# Fitting a nanobody to the helices of thioredoxin

This site on thioredoxin posed a problem of mixed chemistry. A binder had to cover alanines and larger hydrophobic side chains on a mostly helical surface, while accommodating neighbouring polar and charged groups that needed either water or a hydrogen-bond partner.

Target sequence: MSVQDVTSDTFRDTVVDASGPVLVDFWASWCGPCRKLAPVIDELAAEMGDRVTFAKVDVEEQQALAAMFQILSIPALLIFKDGKKVDEIIGARPKAEIRQRLEAHL

Starting nanobody: EVQLVESGGGLVQPGGSLTLSCAASGFTYSIPVMAWYRQAPGKKRELVAYILIDGSANYMKSVKGRFTISRDNAKNSVYLQMNSLRAEDTAVYYCAAMDSESLYTYWGQGTLVTVSS

Here is the predicted structure of the unmutated complex.
């Protein structure tokens, strides 16, 4: 499974229609730590994509969407389940920690 | 039923001013983010400005200092004061309401602004 690009128009359907947890990666192209985190998220999507939906939001193109969730720094990984935010991981964290946080919401 | 209705568009000369208004109905609470977007022919829709419930505003670079966004939380209305208008500001302007309860972004039908001599 691959990481989906999400906009204000597609965000609700992505989060609400998912059958399990949804991880949303708030990122920007100018963000060095975001670029380092991206391959980690890609690996997790390949490994867990049958149970977890992986999405990303470009905060430069989706500024109002990021503002709605009060994203103050990036990278920020928000985890949703059943249409509600259930967890958040701020900053670039190790793959094992991100996996553990996702597994806790399965 | 949610409705967003824009008004105030029209034809204006370069250097002129317009005020856009948008009334959002169908909400029983103040919407956390209200915004103005615009779309010029052949271009993608782009964010012009957004405003939070506390009045904090953000603007795209090319309009900062010329445009002012404001809101009336009790009415869920948002406004865009556009000054020093330029030909490149010509576009259909759309009001947007980003609802944290439904997670939907709601859009108006748009109002055309034409800046031409």
């Amino acid at each position: 499974m691959s990481v989906q690009d999400v906009t204000s128009d597609t965000f609700r359907d992505t989060v609400v229609d998912a059958s399990g947890p949804v991880l949303v990666d708030f990122w920007a192209s100018w963000c060095g730590p975001c670029r380092k985190l991206a391959p980690v998220i890609d690996e997790l999507a390949a490994e867990m994509g049958d149970r977890v939906t992986f999405a990303k939001v470009d905060v430069e193109e989706q500024q109002a969407l990021a503002a709605m969730f009060q994203i103050l720094s990036i990278p920020a990984l928000l985890i949703f389940k059943d249409g509600k935010k259930v967890d958040e991981i701020i900053g670039a964290r190790p793959k094992a920690e991100i996996r553990q946080r996702l597994e806790a919401h399965l | 039923e949610v409705q967003l209705v824009e008004s105030g568009g029209g034809l204006v000369q370069p250097g002129g001013s317009l005020t856009l208004s948008c009334a959002a109905s169908g909400f029983t609470y103040s919407i956390p983010v209200m915004a103005w977007y615009r779309q010029a022919p052949g271009k993608k829709r782009e964010l012009v400005a957004y405003i939070l419930i506390d009045g904090s505003a953000n603007y795209m670079k090319s309009v900062k200092g010329r445009f002012t966004i404001s809101r009336d939380n009790a009415k869920n209305s948002v406004y865009l004061q556009m000054n020093s208008l330029r030909a490149e500001d010509t576009a259909v302007y759309y009001c947007a309401a980003m609802d944290s309860e439904s997670l939907y972004t709601y859009w108006g039908q748009g109002t055309l602004v034409t800046v031409s001599s």

All structures and binding outcomes here were computed, and none was measured. Numbering runs sequentially along each chain rather than following an antibody scheme. Each candidate was made from, and compared with, the best design so far, called the incumbent.

At the start, binder V33 in CDR1 and Y50 in CDR2 lay against the target helix carrying A64 and A67. The third binding loop, CDR3, extended from there to the region around target R12, and the binder's framework residue W107 hydrogen-bonded to target D9.

## CDR3 across the helices

What M98I+L103V did was reduce predicted binding sharply. In the incumbent, binder M98 rested on target A64 and L65, and binder L103 sat among target F11, R12, V15 and F69. The candidate could not be placed reliably. Both replacements branch next to the backbone and reach less far, which may have spoiled the fit, but their effects were not separated.

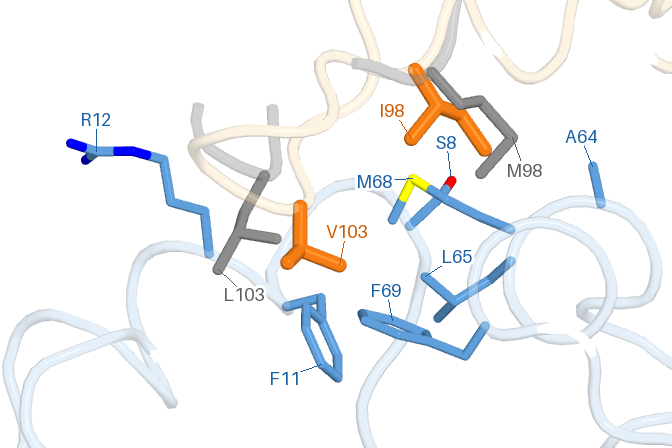
M98I+L103V laid onto the earlier pose near target S8, F11, R12, A64, L65, M68 and F69, with old side chains gray, new ones orange and target residues blue. In every panel, a dashed line is a polar contact in that particular model; the text follows the consensus of the predictions, so the two can differ.

Between D99T+S102M and the incumbent, the predicted advantage went heavily to the incumbent. Binder D99 had only grazed target M68, while binder S102 had formed a backbone hydrogen bond with target R12. The pair removed a charge and replaced a small polar group with a long hydrophobic one. No dependable binding geometry emerged to show which mattered.

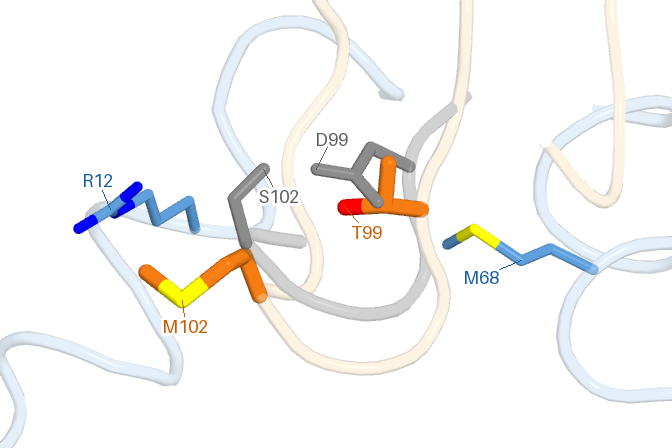
D99T+S102M beside target R12 and M68.

The effect of S102E alone on computed binding was a large reduction. A glutamate near target R12 might suggest a salt bridge, yet the complex had no convincing arrangement. Because the original hydrogen bond involved backbone, serine's value may have lain in a small size that suited the loop's shape. That would also fit the earlier result with methionine.

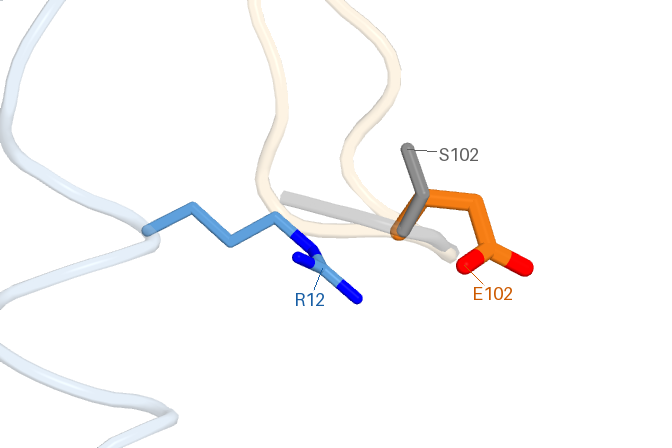
S102E beside target R12.

## Around target M68 and S8

P32N+S100R boosted predicted binding, and this candidate became the incumbent. Binder position 32 brushed target M68 both before and after. At binder position 100, serine had met only target M68, whereas arginine also reached F69, plausibly using the hydrocarbon stretch of its side chain. Binder V33 meanwhile lost contact with target A67. The added reach was an attractive explanation, but the gain belonged to the pair.

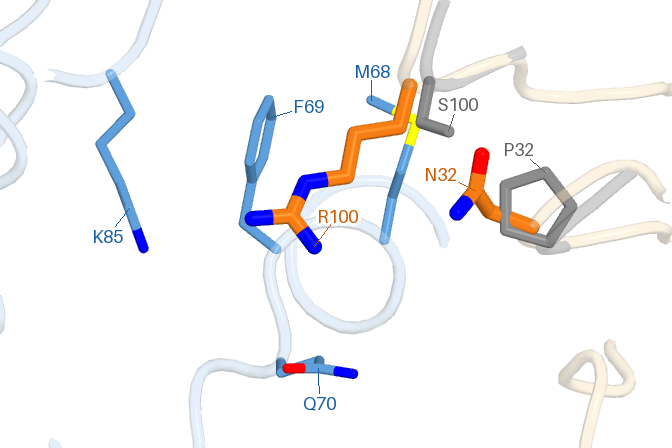
P32N+S100R with target M68, F69, Q70 and K85.

Set against N32F+T105A, the new incumbent held a wide predicted advantage. Binder N32 had made only marginal contact with target M68, while binder T105 had leaned on target S8 and hydrogen-bonded to its backbone. Alanine lacks threonine's hydroxyl, and phenylalanine demands more room than asparagine. Either could explain why the candidate's placement was uncertain.

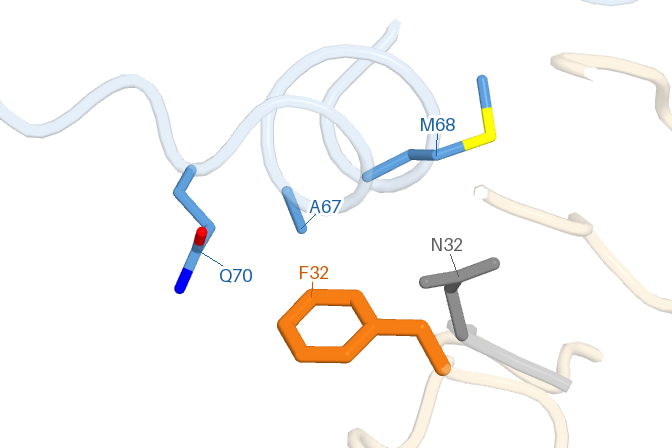
N32F with target A67, M68 and Q70.

## The target helix from Q63 to F69

Judged against the incumbent, the effect of Y50W was a reduction in modelled binding. Binder Y50 had covered target Q63, A64 and A67, but tryptophan kept only Q63 and A64. New contacts elsewhere, from binder V33 to target A67 and binder L47 to target A64, did not compensate. The broader ring may have shifted how the nanobody sat on the helix.

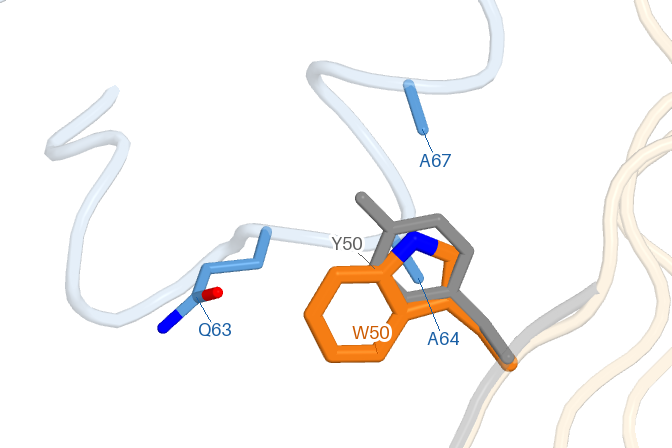
Y50W against target Q63, A64 and A67.

What R100H did was weaken predicted binding. Arginine had lain along target M68 and F69, whereas histidine scarcely reached M68. Binder V33 and L47 again picked up target A67 and A64, respectively, without offsetting the loss. A short, stiff ring probably could not follow the surface as arginine's flexible chain had.

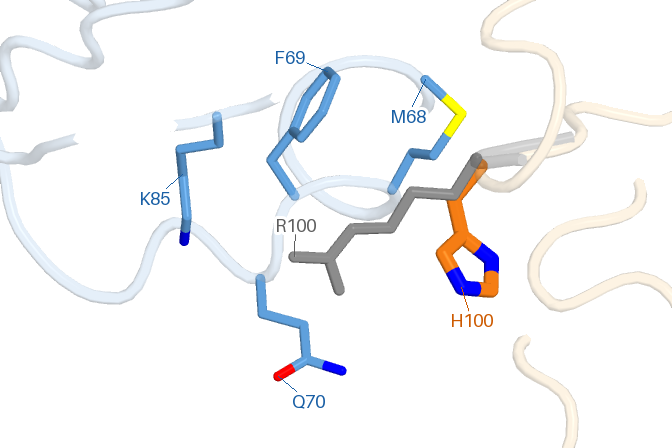
R100H near target M68, F69, Q70 and K85.

V33I versus the incumbent ended with the computed advantage on the incumbent's side. Valine had touched target M68, isoleucine added A64 and A67, and binder W107 gained packing against target D9. These contacts did not explain the decline, and showed that touching more residues need not mean fitting better.

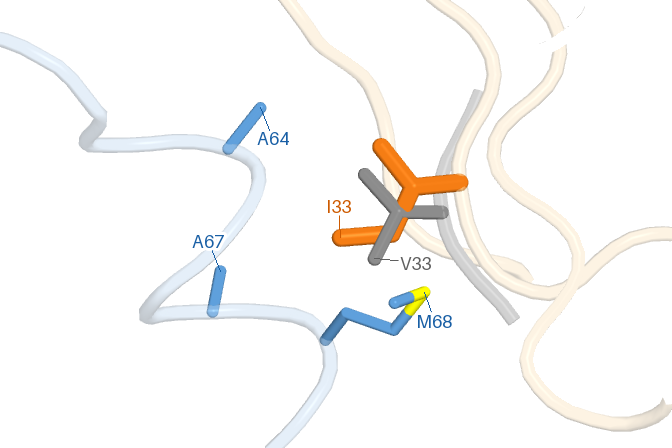
V33I against target A64, A67 and M68.

The effect of V33Y on expected binding was a steep reduction. Valine's contact with target M68 gave way to a complex with no trustworthy orientation. Together with the isoleucine result, this suggested limited space at binder position 33, where the penalty grew with side-chain size.

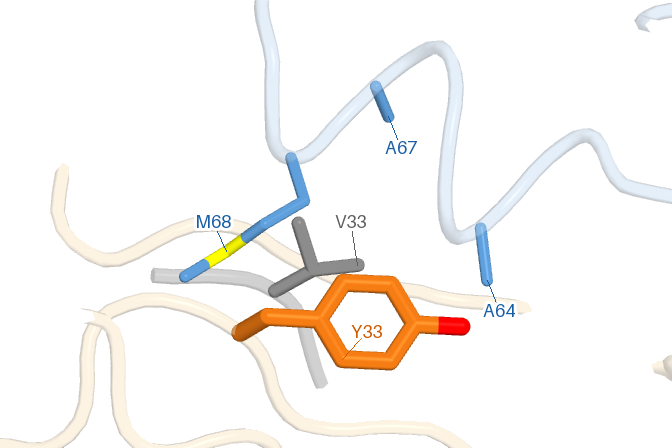
V33Y against target A64, A67 and M68.

L52F cut predicted binding severely. Binder L52, in CDR2, had rested against target A67, and with phenylalanine there the binding geometry was unresolved. An alanine lets a partner come close to the helix backbone, so there may have been little room for a rigid ring.

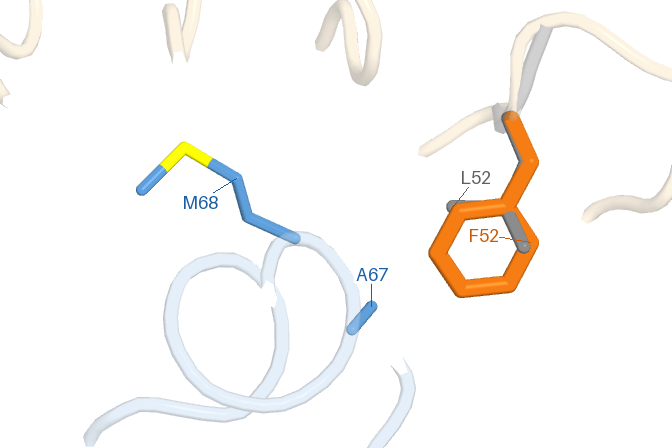
L52F overlaid on the earlier pose, with target A67 and M68.

In the comparison of M98N+D99Y with the incumbent, the prediction strongly favored the incumbent. Asparagine put a short polar amide where binder M98 had covered target A64 and L65, and tyrosine added bulk where binder D99 had skimmed target M68. No reliable complex resulted. Lost hydrophobic packing was a plausible cause, though the tyrosine could also have contributed.

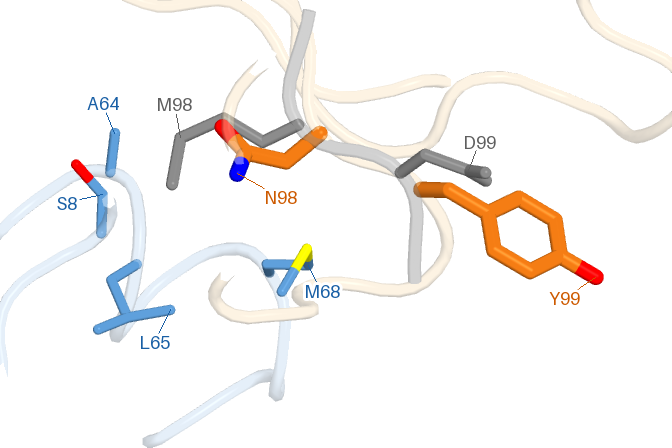
M98N+D99Y overlaid on the earlier pose, with target S8, A64, L65 and M68.

## Beside target R12

The effect of Y104R on predicted binding was an improvement, and the substitution was carried forward. Like the tyrosine before it, binder R104 lay against target R12, but it also brought a like charge close. Arginines can stack their flat guanidinium groups despite repulsion, especially where water screens the charges. That might have made the pairing tolerable, but the contacts left the gain unexplained.

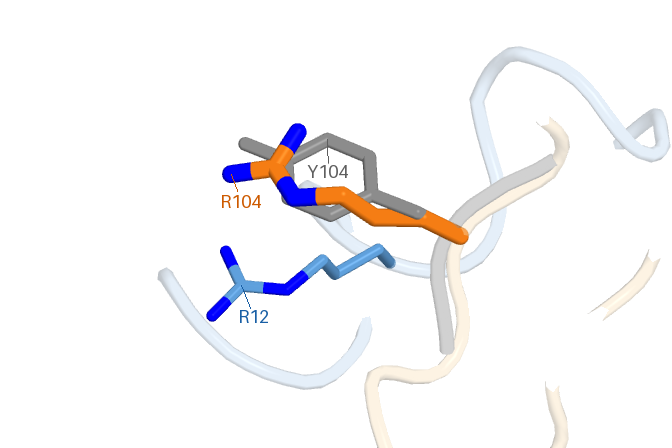
Y104R beside target R12.

## The hydrophobic contacts of CDR2 and CDR3

What Y50G did was lower modelled binding drastically. Glycine removed the side chain that had spanned target Q63, A64 and A67, and the nanobody no longer had a well-defined seat. With tryptophan also disfavored, binder position 50 seemed to need a substantial side chain of a particular shape.

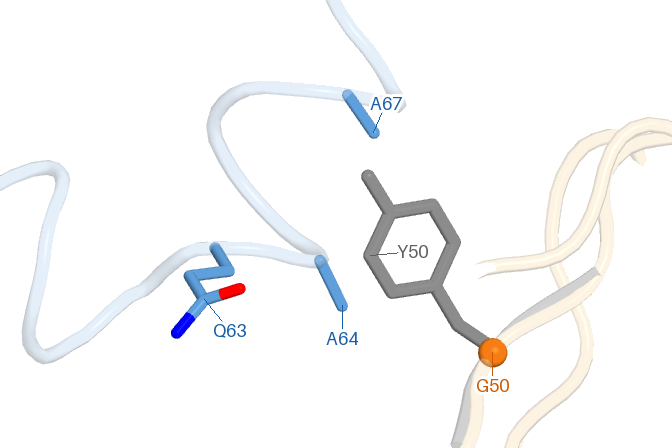
Y50G overlaid on the earlier pose, with target Q63, A64 and A67.

N32P+L103F against the incumbent gave the incumbent a large predicted advantage. At binder position 103, phenylalanine kept target F11 and F69 but exchanged R12 and V15 for V16 and F80. The proline made no consistent contact, binder M98 lost target L65, and binder R100 lost target F69. The larger ring may have displaced CDR3, although the return to proline prevented assigning the loss to it alone.

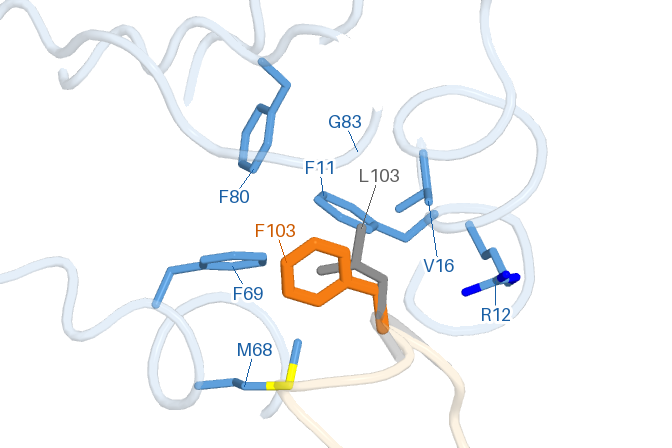
L103F among target F11, R12, V16, M68, F69, F80 and G83.

Judged against the incumbent, M98Y brought an improvement in computed binding, and it was kept. Tyrosine preserved methionine's contacts with target A64 and L65 and added S8 and M68. Its ring plausibly covered more hydrophobic surface, with a hydroxyl suited to the polar edge. A preference for reach also fitted the poor showing of the shorter isoleucine and asparagine, though neither was tried alone.

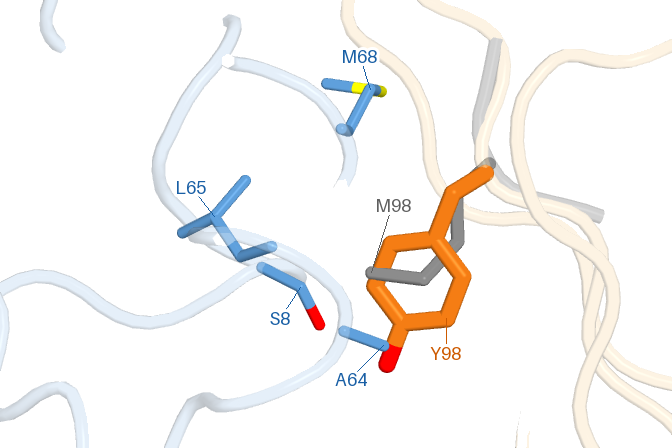
M98Y with target S8, A64, L65 and M68.

R100Y reduced predicted binding greatly. Tyrosine touched target M68 and F69 just as arginine had, while binder L103 lost target V15. That small change in contacts hardly accounted for so large a drop. Arginine's flexibility or charge may have mattered, consistent with histidine also falling short.

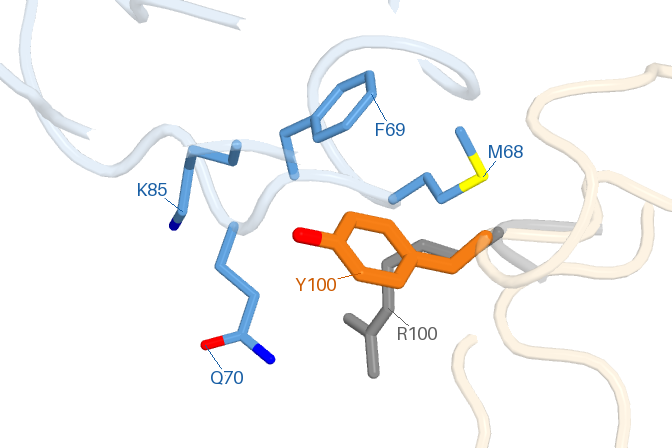
R100Y near target M68, F69, Q70 and K85.

## The whole interface

The best design overall carried P32N+M98Y+S100R+Y104R. Its predicted binding was far better than that of the start, and its interface was modelled with confidence.

Final nanobody: EVQLVESGGGLVQPGGSLTLSCAASGFTYSINVMAWYRQAPGKKRELVAYILIDGSANYMKSVKGRFTISRDNAKNSVYLQMNSLRAEDTAVYYCAAYDRESLRTYWGQGTLVTVSS

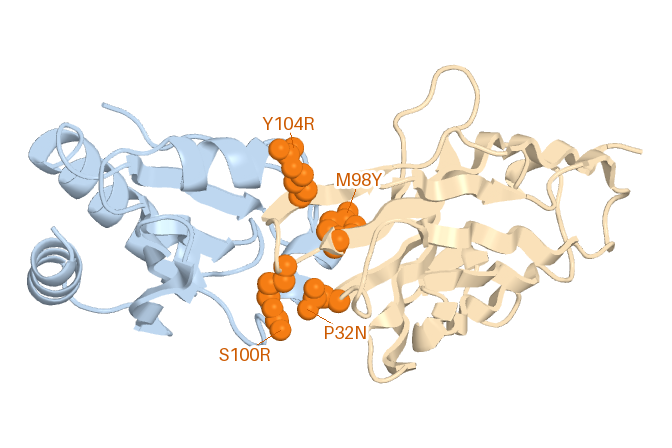
The final complex, with the target pale blue, the binder pale orange and side chains that differ from the start as orange spheres.

The predictions favored a binder whose CDR3 bridged the site: tyrosine at 98 over target S8, A64, L65 and M68, a long, flexible arginine at 100 along target M68 and F69, and leucine at 103 among target F11, R12, V15 and F69. Beside target R12, they preferred a small serine at binder position 102 and arginine over tyrosine at 104. Along the helix bearing target A67, they favored the binder's compact V33, aromatic Y50 and aliphatic L52. Binder T105 and W107 met target S8 and D9 at the polar edge, though neither was varied alone.

The predictions disfavored extra bulk at binder positions 33 and 52, enlarging or removing the ring at 50, rings at 100, and glutamate at 102. Replacing binder D99 or L103 also fared poorly, but only paired substitutions supported that warning. At this site, side-chain size and shape appeared to be better guides to predicted binding than simply adding contacts or pairing opposite charges.